Researcher: The target is a STAS/SEC14 domain-containing protein from Hymenobacter, possibly just one domain of it. Our binder is a 91-residue minibinder.

Target: MLTLPSEEYLQIVFRSDLNVLVGRWMRQTTPSEMQQGYHDLLDVAVSQNCRRWLVDVRRRDHANQDGTSWMQQTFFPQLAPRLGSKVSLAYLFAPSHLNDLEADATVPPLTYFDGRPYRVQRFVEEHIAMSWLDNCRLEEQHELSQSAIM

Starting binder: MSWRREYRRFLREYDRAKTDEERKKVLKKYFYIFLKIFDENEDRLDPEDLEVAEEALQFGWRLMRKLLDEEIRVQYLKFIFRFYEVMARNS

Modelled complex:
Amino acid sequence: MLTLPSEEYLQIVFRSDLNVLVGRWMRQTTPSEMQQGYHDLLDVAVSQNCRRWLVDVRRRDHANQDGTSWMQQTFFPQLAPRLGSKVSLAYLFAPSHLNDLEADATVPPLTYFDGRPYRVQRFVEEHIAMSWLDNCRLEEQHELSQSAIM
Amino acid sequence: MSWRREYRRFLREYDRAKTDEERKKVLKKYFYIFLKIFDENEDRLDPEDLEVAEEALQFGWRLMRKLLDEEIRVQYLKFIFRFYEVMARNS
């Protein structure tokens, strides 16, 4: 297990035993800090060929991060090209923040992510998020198995 | 070749660099020097050398992530992870 020396606002851990990248946001950030942290996460993911991420946002001040447009329009589209296939991101929220997010009519539903070259899911319990990521791994293995020549 | 000596040289050369291009050259130079030291000694580093090596690699990453392109950054992270794998096997 490696904790990369990152800024105080983001802890990056690669769980090599699970092949899961864990990014824990330690506080609310500026948009510049957010962009740098996500670039760091992607660099680590590429170095380890990791397509399953746990992103812990329980310590944010708000349910939404400023710069969501940058995430959807700029960052997420980079994932599959740099990693070679679909990336699965499990977001871990404080329960009150997830409730606020789901009640906000301006926030797209999770079906917004259907059909994209990346997958996003939201959770309030880490072990459930990790189980979902393991299911994503099993689905990927099944798909690779079916595409193998003879 | 010594981790402590080369890390001290790295710090001095980086501090003397006046442009981002000079800093990039110093970072690339010492990346390959550290890789060579590691490859030549990987299972025989004593605890003091391992402590200095970890510091050098962590500090180098903080500088590289701001200055160097993707290819070099990814290669450097692969090196850092190799270093930690060897440390875990020897602890």
């Amino acid at each position: 297990m490696l904790t990369l020396p990152s800024e105080e606002y983001l802890q990056i851990v690669f769980r090599s035993d699970l092949n899961v990248l864990v990014g824990r946001w330690m506080r609310q950030t500026t948009p510049s800090e957010m962009q740098q942290g996500y670039h760091d996460l992607l660099d680590v993911a590429v170095s380890q060929n990791c397509r399953r991420w746990l992103v812990d946002v329980r310590r944010r001040d708000h349910a939404n991060q400023d710069g969501t447009s940058w995430m959807q329009q700029t960052f997420f589209p980079q994932l599959a090209p740099r990693l070679g296939s679909k990336v699965s991101l499990a977001y871990l929220f404080a329960p009150s923040h997830l409730n606020d997010l789901e009640a906000d009519a301006t926030v797209p539903p999770l079906t917004y992510f259907d059909g994209r070259p990346y997958r996003v899911q939201r959770f309030v319990e880490e072990h459930i998020a990790m189980s979902w990521l393991d299911n994503c791994r099993l689905e990927e293995q099944h798909e690779l198995s079916q595409s193998a020549i003879m | 070749m010594s981790w402590r000596r080369e890390y001290r040289r790295f710090l001095r050369e980086y501090d003397r660099a006046k442009t981002d291009e000079e800093r990039k050259k110093v970072l690339k130079k010492y990346f390959y020097i550290f890789l060579k030291i590691f490859d030549e000694n990987e299972d025989r580093l004593d605890p003091e050398d391992l402590e200095v090596a970890e510091e050098a690699l962590q500090f180098g990453w903080r500088l590289m992530r701001k200055l160097l392109d993707e290819e070099i950054r990814v290669q450097y992270l692969k090196f850092i992870f190799r270093f930690y794998e060897v440390m875990a096997r020897n602890s």

What is the site like?

Modeller: The target presents a helix running through Asp40, Asp43, Val44, Ser47 and Gln48, with Phe14, Arg82 and an N-terminal loop nearby. The binder's third and fourth helices face it. Every structure and binding outcome here is computed, not measured.

Researcher: The starting binder is our running best. Before I order leucine in place of Arg65, asparagine in place of Glu70 and asparagine in place of Phe81, do they hurt binding?

Modeller: Yes, predicted binding suffers badly. Arg65 forms salt bridges with target Glu7 and Asp40, Glu70 pairs with target Arg82, and Phe81 rests against target Leu2, Phe14, Val44 and Gln48. Losing both charges and the ring leaves no reliable placement, so I can't apportion blame.

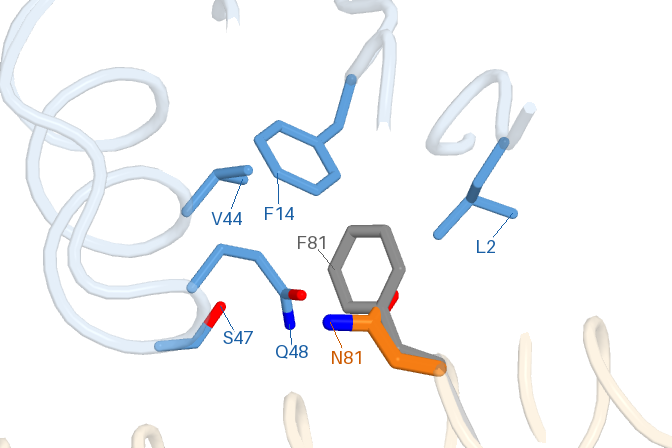
Asparagine (orange, as for all new side chains) in place of Phe81 (gray, as for old ones), overlaid on the earlier pose near target Leu2, Phe14 and Val44 (blue). The close-ups each come from a single predicted structure, whose polar contacts are dashed; the description keeps to bonds found in a majority of the models.

Researcher: Would you expect arginine in place of Lys66 and methionine in place of Leu77 to help?

Modeller: No, they should hinder engagement. Position 66 has no lasting target contact either way. Leu77 nestles among target Leu4, Asp43, Val44 and Ser47; methionine loses Asp43, although binder Arg65 gains target Gln36. Branched leucine may fit better.

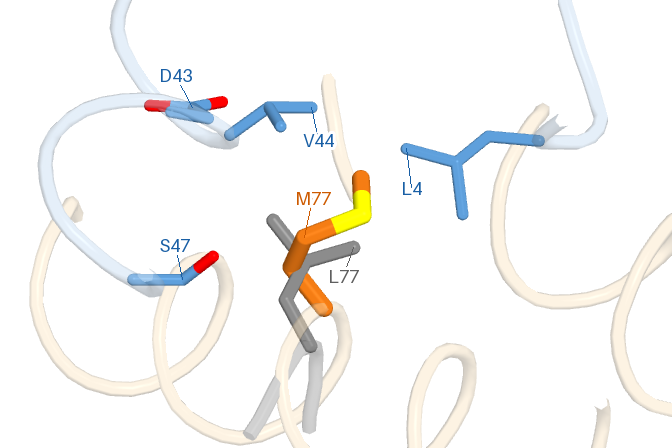
Methionine in place of Leu77, beside target Leu4, Asp43, Val44 and Ser47.

Researcher: Should threonine in place of Gln58, isoleucine in place of Arg62 and tyrosine in place of Arg73 bind worse than the running best?

Modeller: Yes, far worse in the prediction, with no dependable pose. Gln58 touches target Pro5, and Arg62 only grazes that loop. Tyrosine cannot reproduce Arg73's salt bridge to target Asp43, a plausible cost.

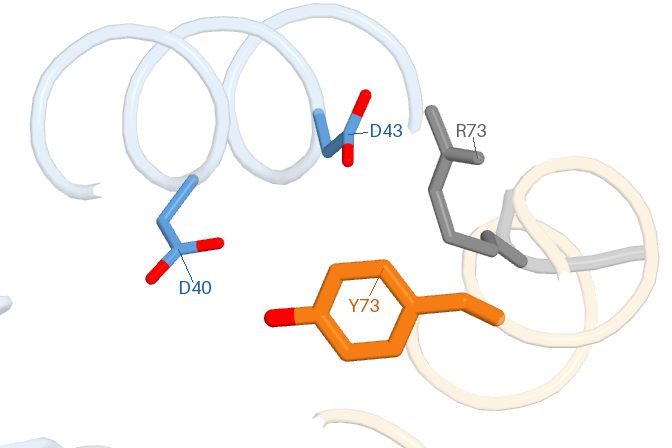
Tyrosine in place of Arg73, near target Asp40 and Asp43.

Researcher: Do methionine in place of Arg62, leucine in place of Lys78 and tyrosine in place of Phe81 hurt binding?

Modeller: Yes, predicted binding falls sharply. Lys78 lies against target Ser47, whose polarity may suit leucine poorly, while tyrosine adds a hydroxyl near target Phe14. The mutant's placement is too uncertain to separate these effects.

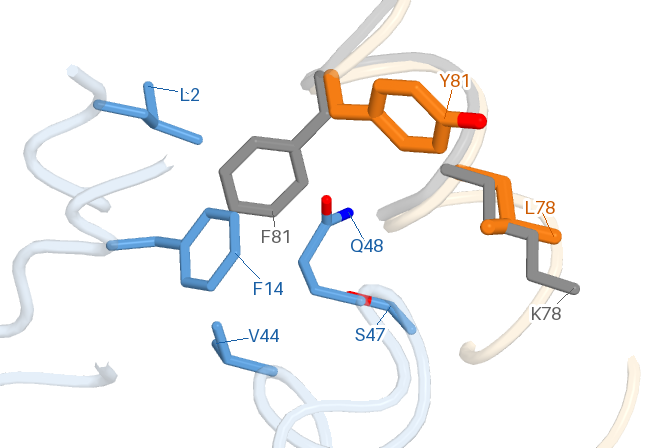
Tyrosine in place of Phe81 and leucine in place of Lys78, overlaid on the earlier pose near target Phe14, Val44 and Ser47.

Researcher: Would tyrosine in place of Arg62, histidine in place of Arg73 and methionine in place of Phe81 help?

Modeller: No, they should greatly hinder engagement, and no clear pose emerges. Shorter, mostly neutral histidine probably cannot keep the bridge to target Asp43, and methionine offers target Phe14 no ring.

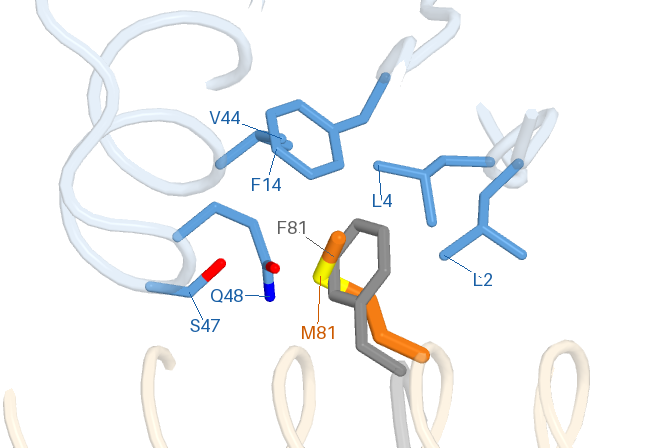
Methionine in place of Phe81, near target Leu2, Phe14 and Val44.

Researcher: Should lysine in place of Arg73, leucine in place of Ile80 and tyrosine in place of Phe81 bind worse?

Modeller: Yes, predicted binding is worse. Lysine keeps the bridge to target Asp43, and Leu80 newly brushes target Leu4 and Pro5. Tyr81 keeps target Leu2, Val44 and Gln48 but misses Phe14, which may matter.

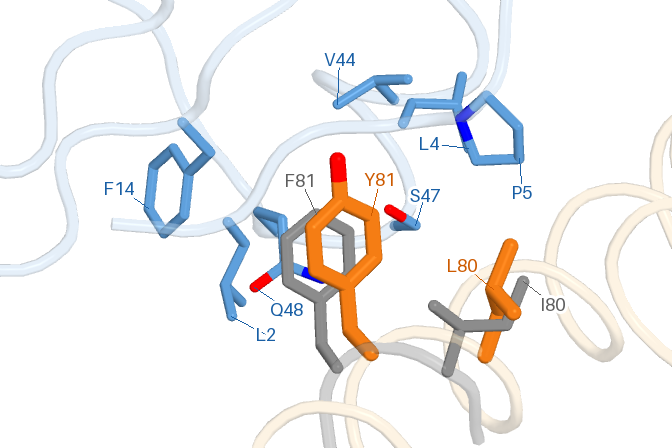
Tyrosine in place of Phe81 and leucine in place of Ile80, near target Leu4, Pro5, Phe14 and Val44.

Researcher: Before I order asparagine in place of Glu70 and arginine in place of Val74, do they hurt?

Modeller: Yes, predicted binding suffers heavily, and the pose is uncertain. Asparagine removes the charge that pairs with target Arg82. Compact Val74 sits against target Val46 and Ser47, where a long, charged arginine may not fit.

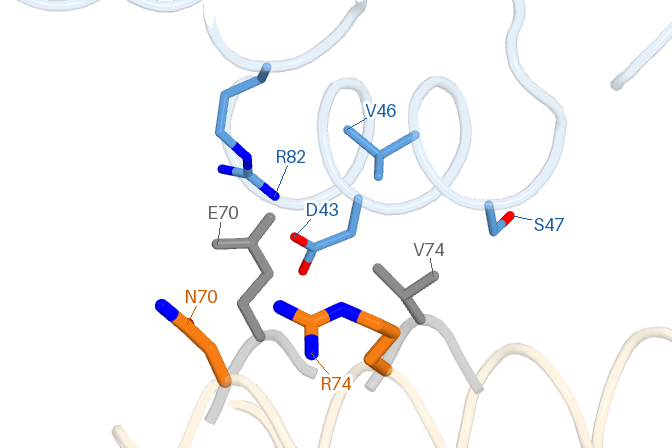
Arginine in place of Val74 and asparagine in place of Glu70, near target Val46, Ser47 and Arg82.

Researcher: Would you expect aspartate in place of Glu70, tyrosine in place of Leu77 and tyrosine in place of Phe81 to help?

Modeller: No, engagement should be far poorer. Aspartate shortens the reach toward target Arg82, and the tyrosines may crowd target Val44, which both original residues touch. Without a trustworthy pose, that remains inference.

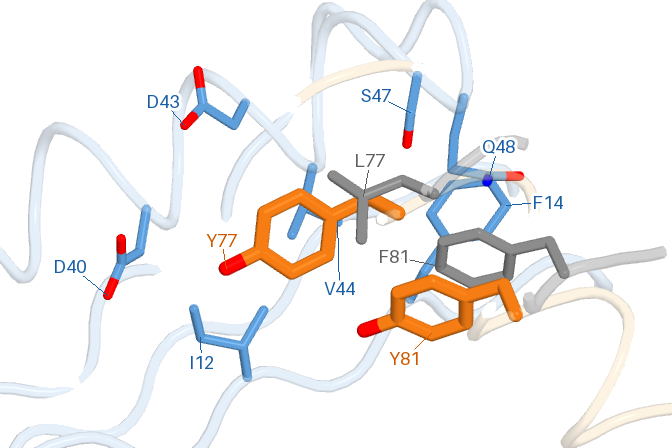
Tyrosines in place of Phe81 and Leu77, near target Phe14, Asp43 and Val44.

Researcher: Should proline in place of Glu70 and arginine in place of Lys78 bind worse than the running best?

Modeller: No, this mutant should bind better, and it becomes the running best. Proline merely skims target Arg82, so that salt bridge appears dispensable. Arg78 keeps lysine's contact with target Ser47 and adds a hydrogen bond to its backbone. Binder Arg65 and Arg73 gain packing against target Gln36 and Asp43, respectively. Either swap could be responsible.

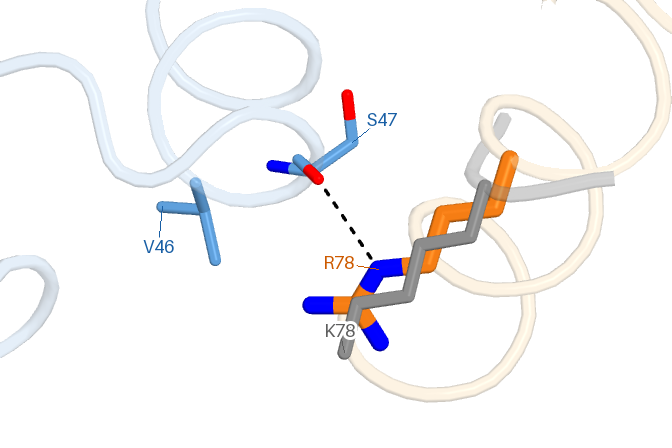
Arginine in place of Lys78, beside target Val46 and Ser47.

Researcher: Do asparagine in place of Arg65, alanine in place of Val74 and glutamate in place of Arg78 hurt?

Modeller: Yes, predicted binding drops steeply, with no settled pose. Asparagine cannot form salt bridges with target Glu7 and Asp40, alanine offers target Val46 less surface, and glutamate cannot donate the hydrogen bond to target Ser47.

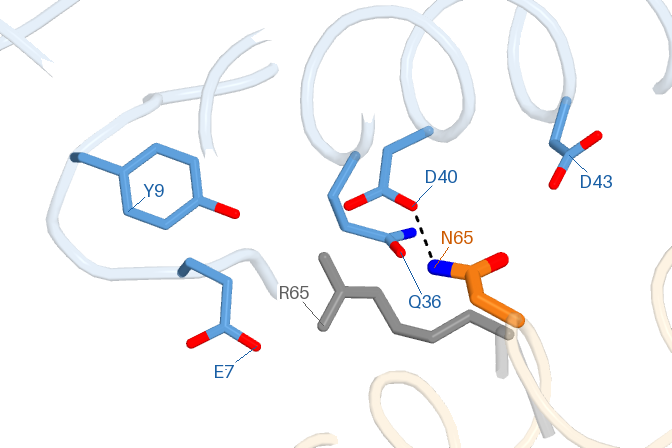
Asparagine in place of Arg65, near target Glu7, Gln36 and Asp40.

Researcher: Would glutamate in place of Lys24 help?

Modeller: Yes, it should help, and it joins the running best. Neither side chain, on the binder's second helix, makes lasting contact with the target, so the contacts don't explain the gain.

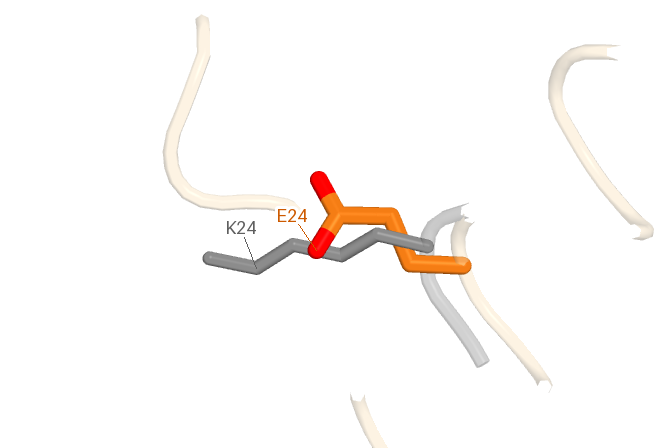
Glutamate in place of Lys24, with no target residue close enough to draw.

Researcher: Should valine in place of Phe81 bind worse?

Modeller: Yes, far worse by prediction. Phe81 now reaches target Leu2, Leu4, Phe14, Val44 and Gln48; valine keeps only Leu2, although binder Ile80 picks up target Pro5. This lone swap suggests that a small hydrophobic side chain cannot fill the patch.

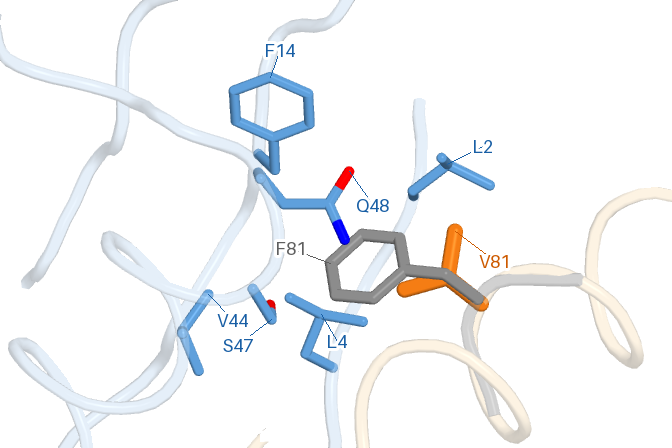
Valine in place of Phe81, near target Leu2, Leu4, Phe14, Val44 and Gln48.

Researcher: Before I order lysine in place of Arg65 and leucine in place of Arg73, do they hurt?

Modeller: Yes, predicted binding suffers greatly. Lysine retains the salt bridges to target Glu7 and Asp40 but loses arginine's packing against Glu7 and Gln36. Leucine gives up the bridge to target Asp43 and hardly reaches it. Both reach and charge may matter along this acidic stretch.

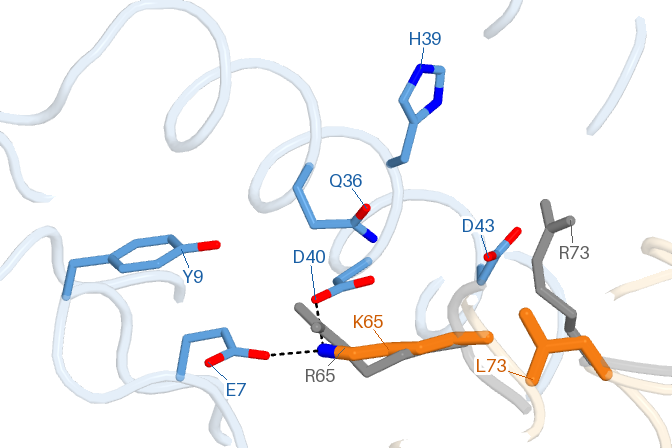
Lysine in place of Arg65 and leucine in place of Arg73, near target Glu7, Gln36, Asp40 and Asp43.

Researcher: Would you expect serine in place of Gln58, glutamate in place of Leu68 and tyrosine in place of Phe81 to help?

Modeller: Yes, they should help, and all three enter the running best. Serine still touches target Pro5, while loop position 68 stays off the interface. Tyr81 gives up target Leu2 and Leu4 but holds Phe14, Val44 and Gln48, and binder Trp61 and Ile80 take up Leu4. Tyrosine also appears in poorer mutants, so its value may depend on its surroundings; no swap earns sole credit.

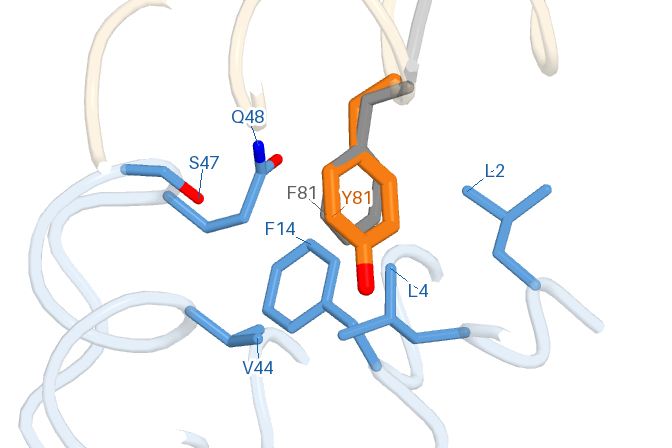
Tyrosine in place of Phe81, near target Phe14, Val44 and Gln48.

Researcher: Should serine in place of Trp61 and tryptophan in place of Pro70 bind worse?

Modeller: Yes, much worse in the model, which cannot place this mutant reliably. Trp61 covers target Leu4 and hydrogen-bonds to the backbone of target Pro5; serine is probably too short for either. Tryptophan also adds bulk near target Arg82.

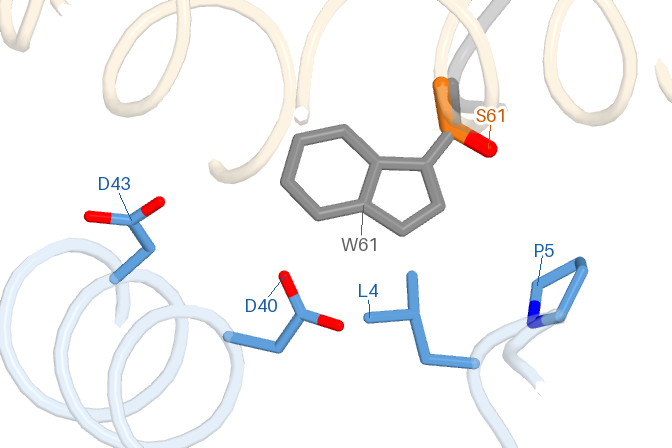
Serine in place of Trp61, overlaid on the earlier pose near target Leu4 and Pro5.

Researcher: Do glutamate in place of Arg73, valine in place of Leu77 and tryptophan in place of Tyr81 hurt?

Modeller: Yes, predicted binding suffers severely, leaving no credible pose. Glutamate may repel target Asp43, valine may fall short of leucine's contacts, and tryptophan may overfill the space by target Phe14.

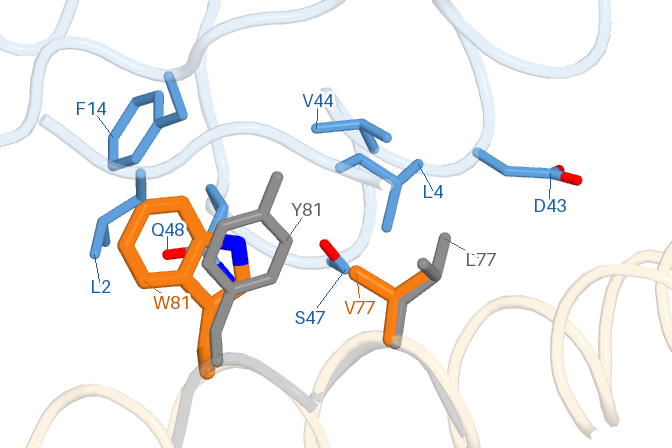
Tryptophan in place of Tyr81 and valine in place of Leu77, overlaid on the earlier pose near target Phe14, Asp43 and Val44.

Researcher: Would alanine in place of Ser58, phenylalanine in place of Met64 and glutamate in place of Tyr81 help?

Modeller: No, they should strongly hinder engagement. Alanine keeps target Pro5, and position 64 stays off the interface. Glu81 touches target Leu2 and hydrogen-bonds to Gln48 but abandons Phe14 and Val44, while binder Ile80 loses target Leu4. Lost hydrophobic contact is the likely cost.

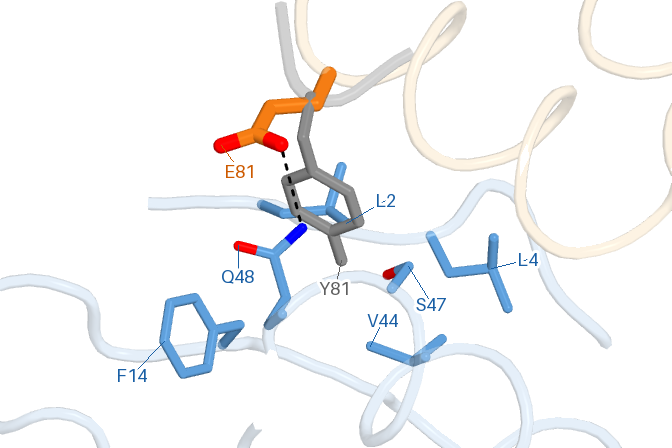
Glutamate in place of Tyr81, near target Leu2, Phe14, Val44 and Gln48.

Researcher: Which design is best overall?

Modeller: The one carrying Glu24, Ser58, Glu68, Pro70, Arg78 and Tyr81. It has a confidently modelled interface and is predicted to bind far better than the start.

Its sequence: MSWRREYRRFLREYDRAKTDEEREKVLKKYFYIFLKIFDENEDRLDPEDLEVAEEALSFGWRLMRKLEDPEIRVQYLRFIYRFYEVMARNS

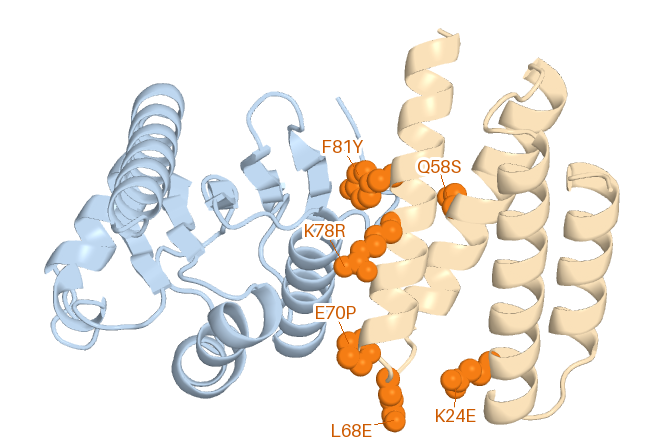
The final complex, with the target pale blue, the binder pale orange and side chains that differ from the start as orange spheres.

Researcher: What does this target want from a binder?

Modeller: The predictions favor phenylalanine or, in the right surroundings, tyrosine at binder position 81, covering target Phe14 and Val44. Beside it they favor Leu77 against target Leu4 and Val44, compact Val74 against Val46, and Trp61 on the N-terminal loop. They favor arginine at 65 for target Glu7 and Asp40, at 73 for Asp43, and at 78 for Ser47, while a salt bridge to target Arg82 seems optional. Most of these preferences rest on combined swaps, so they are tentative. The predictions argue against a small or charged residue at 81, against resizing 74 or 77, and against removing the positive charges facing the target's acidic residues.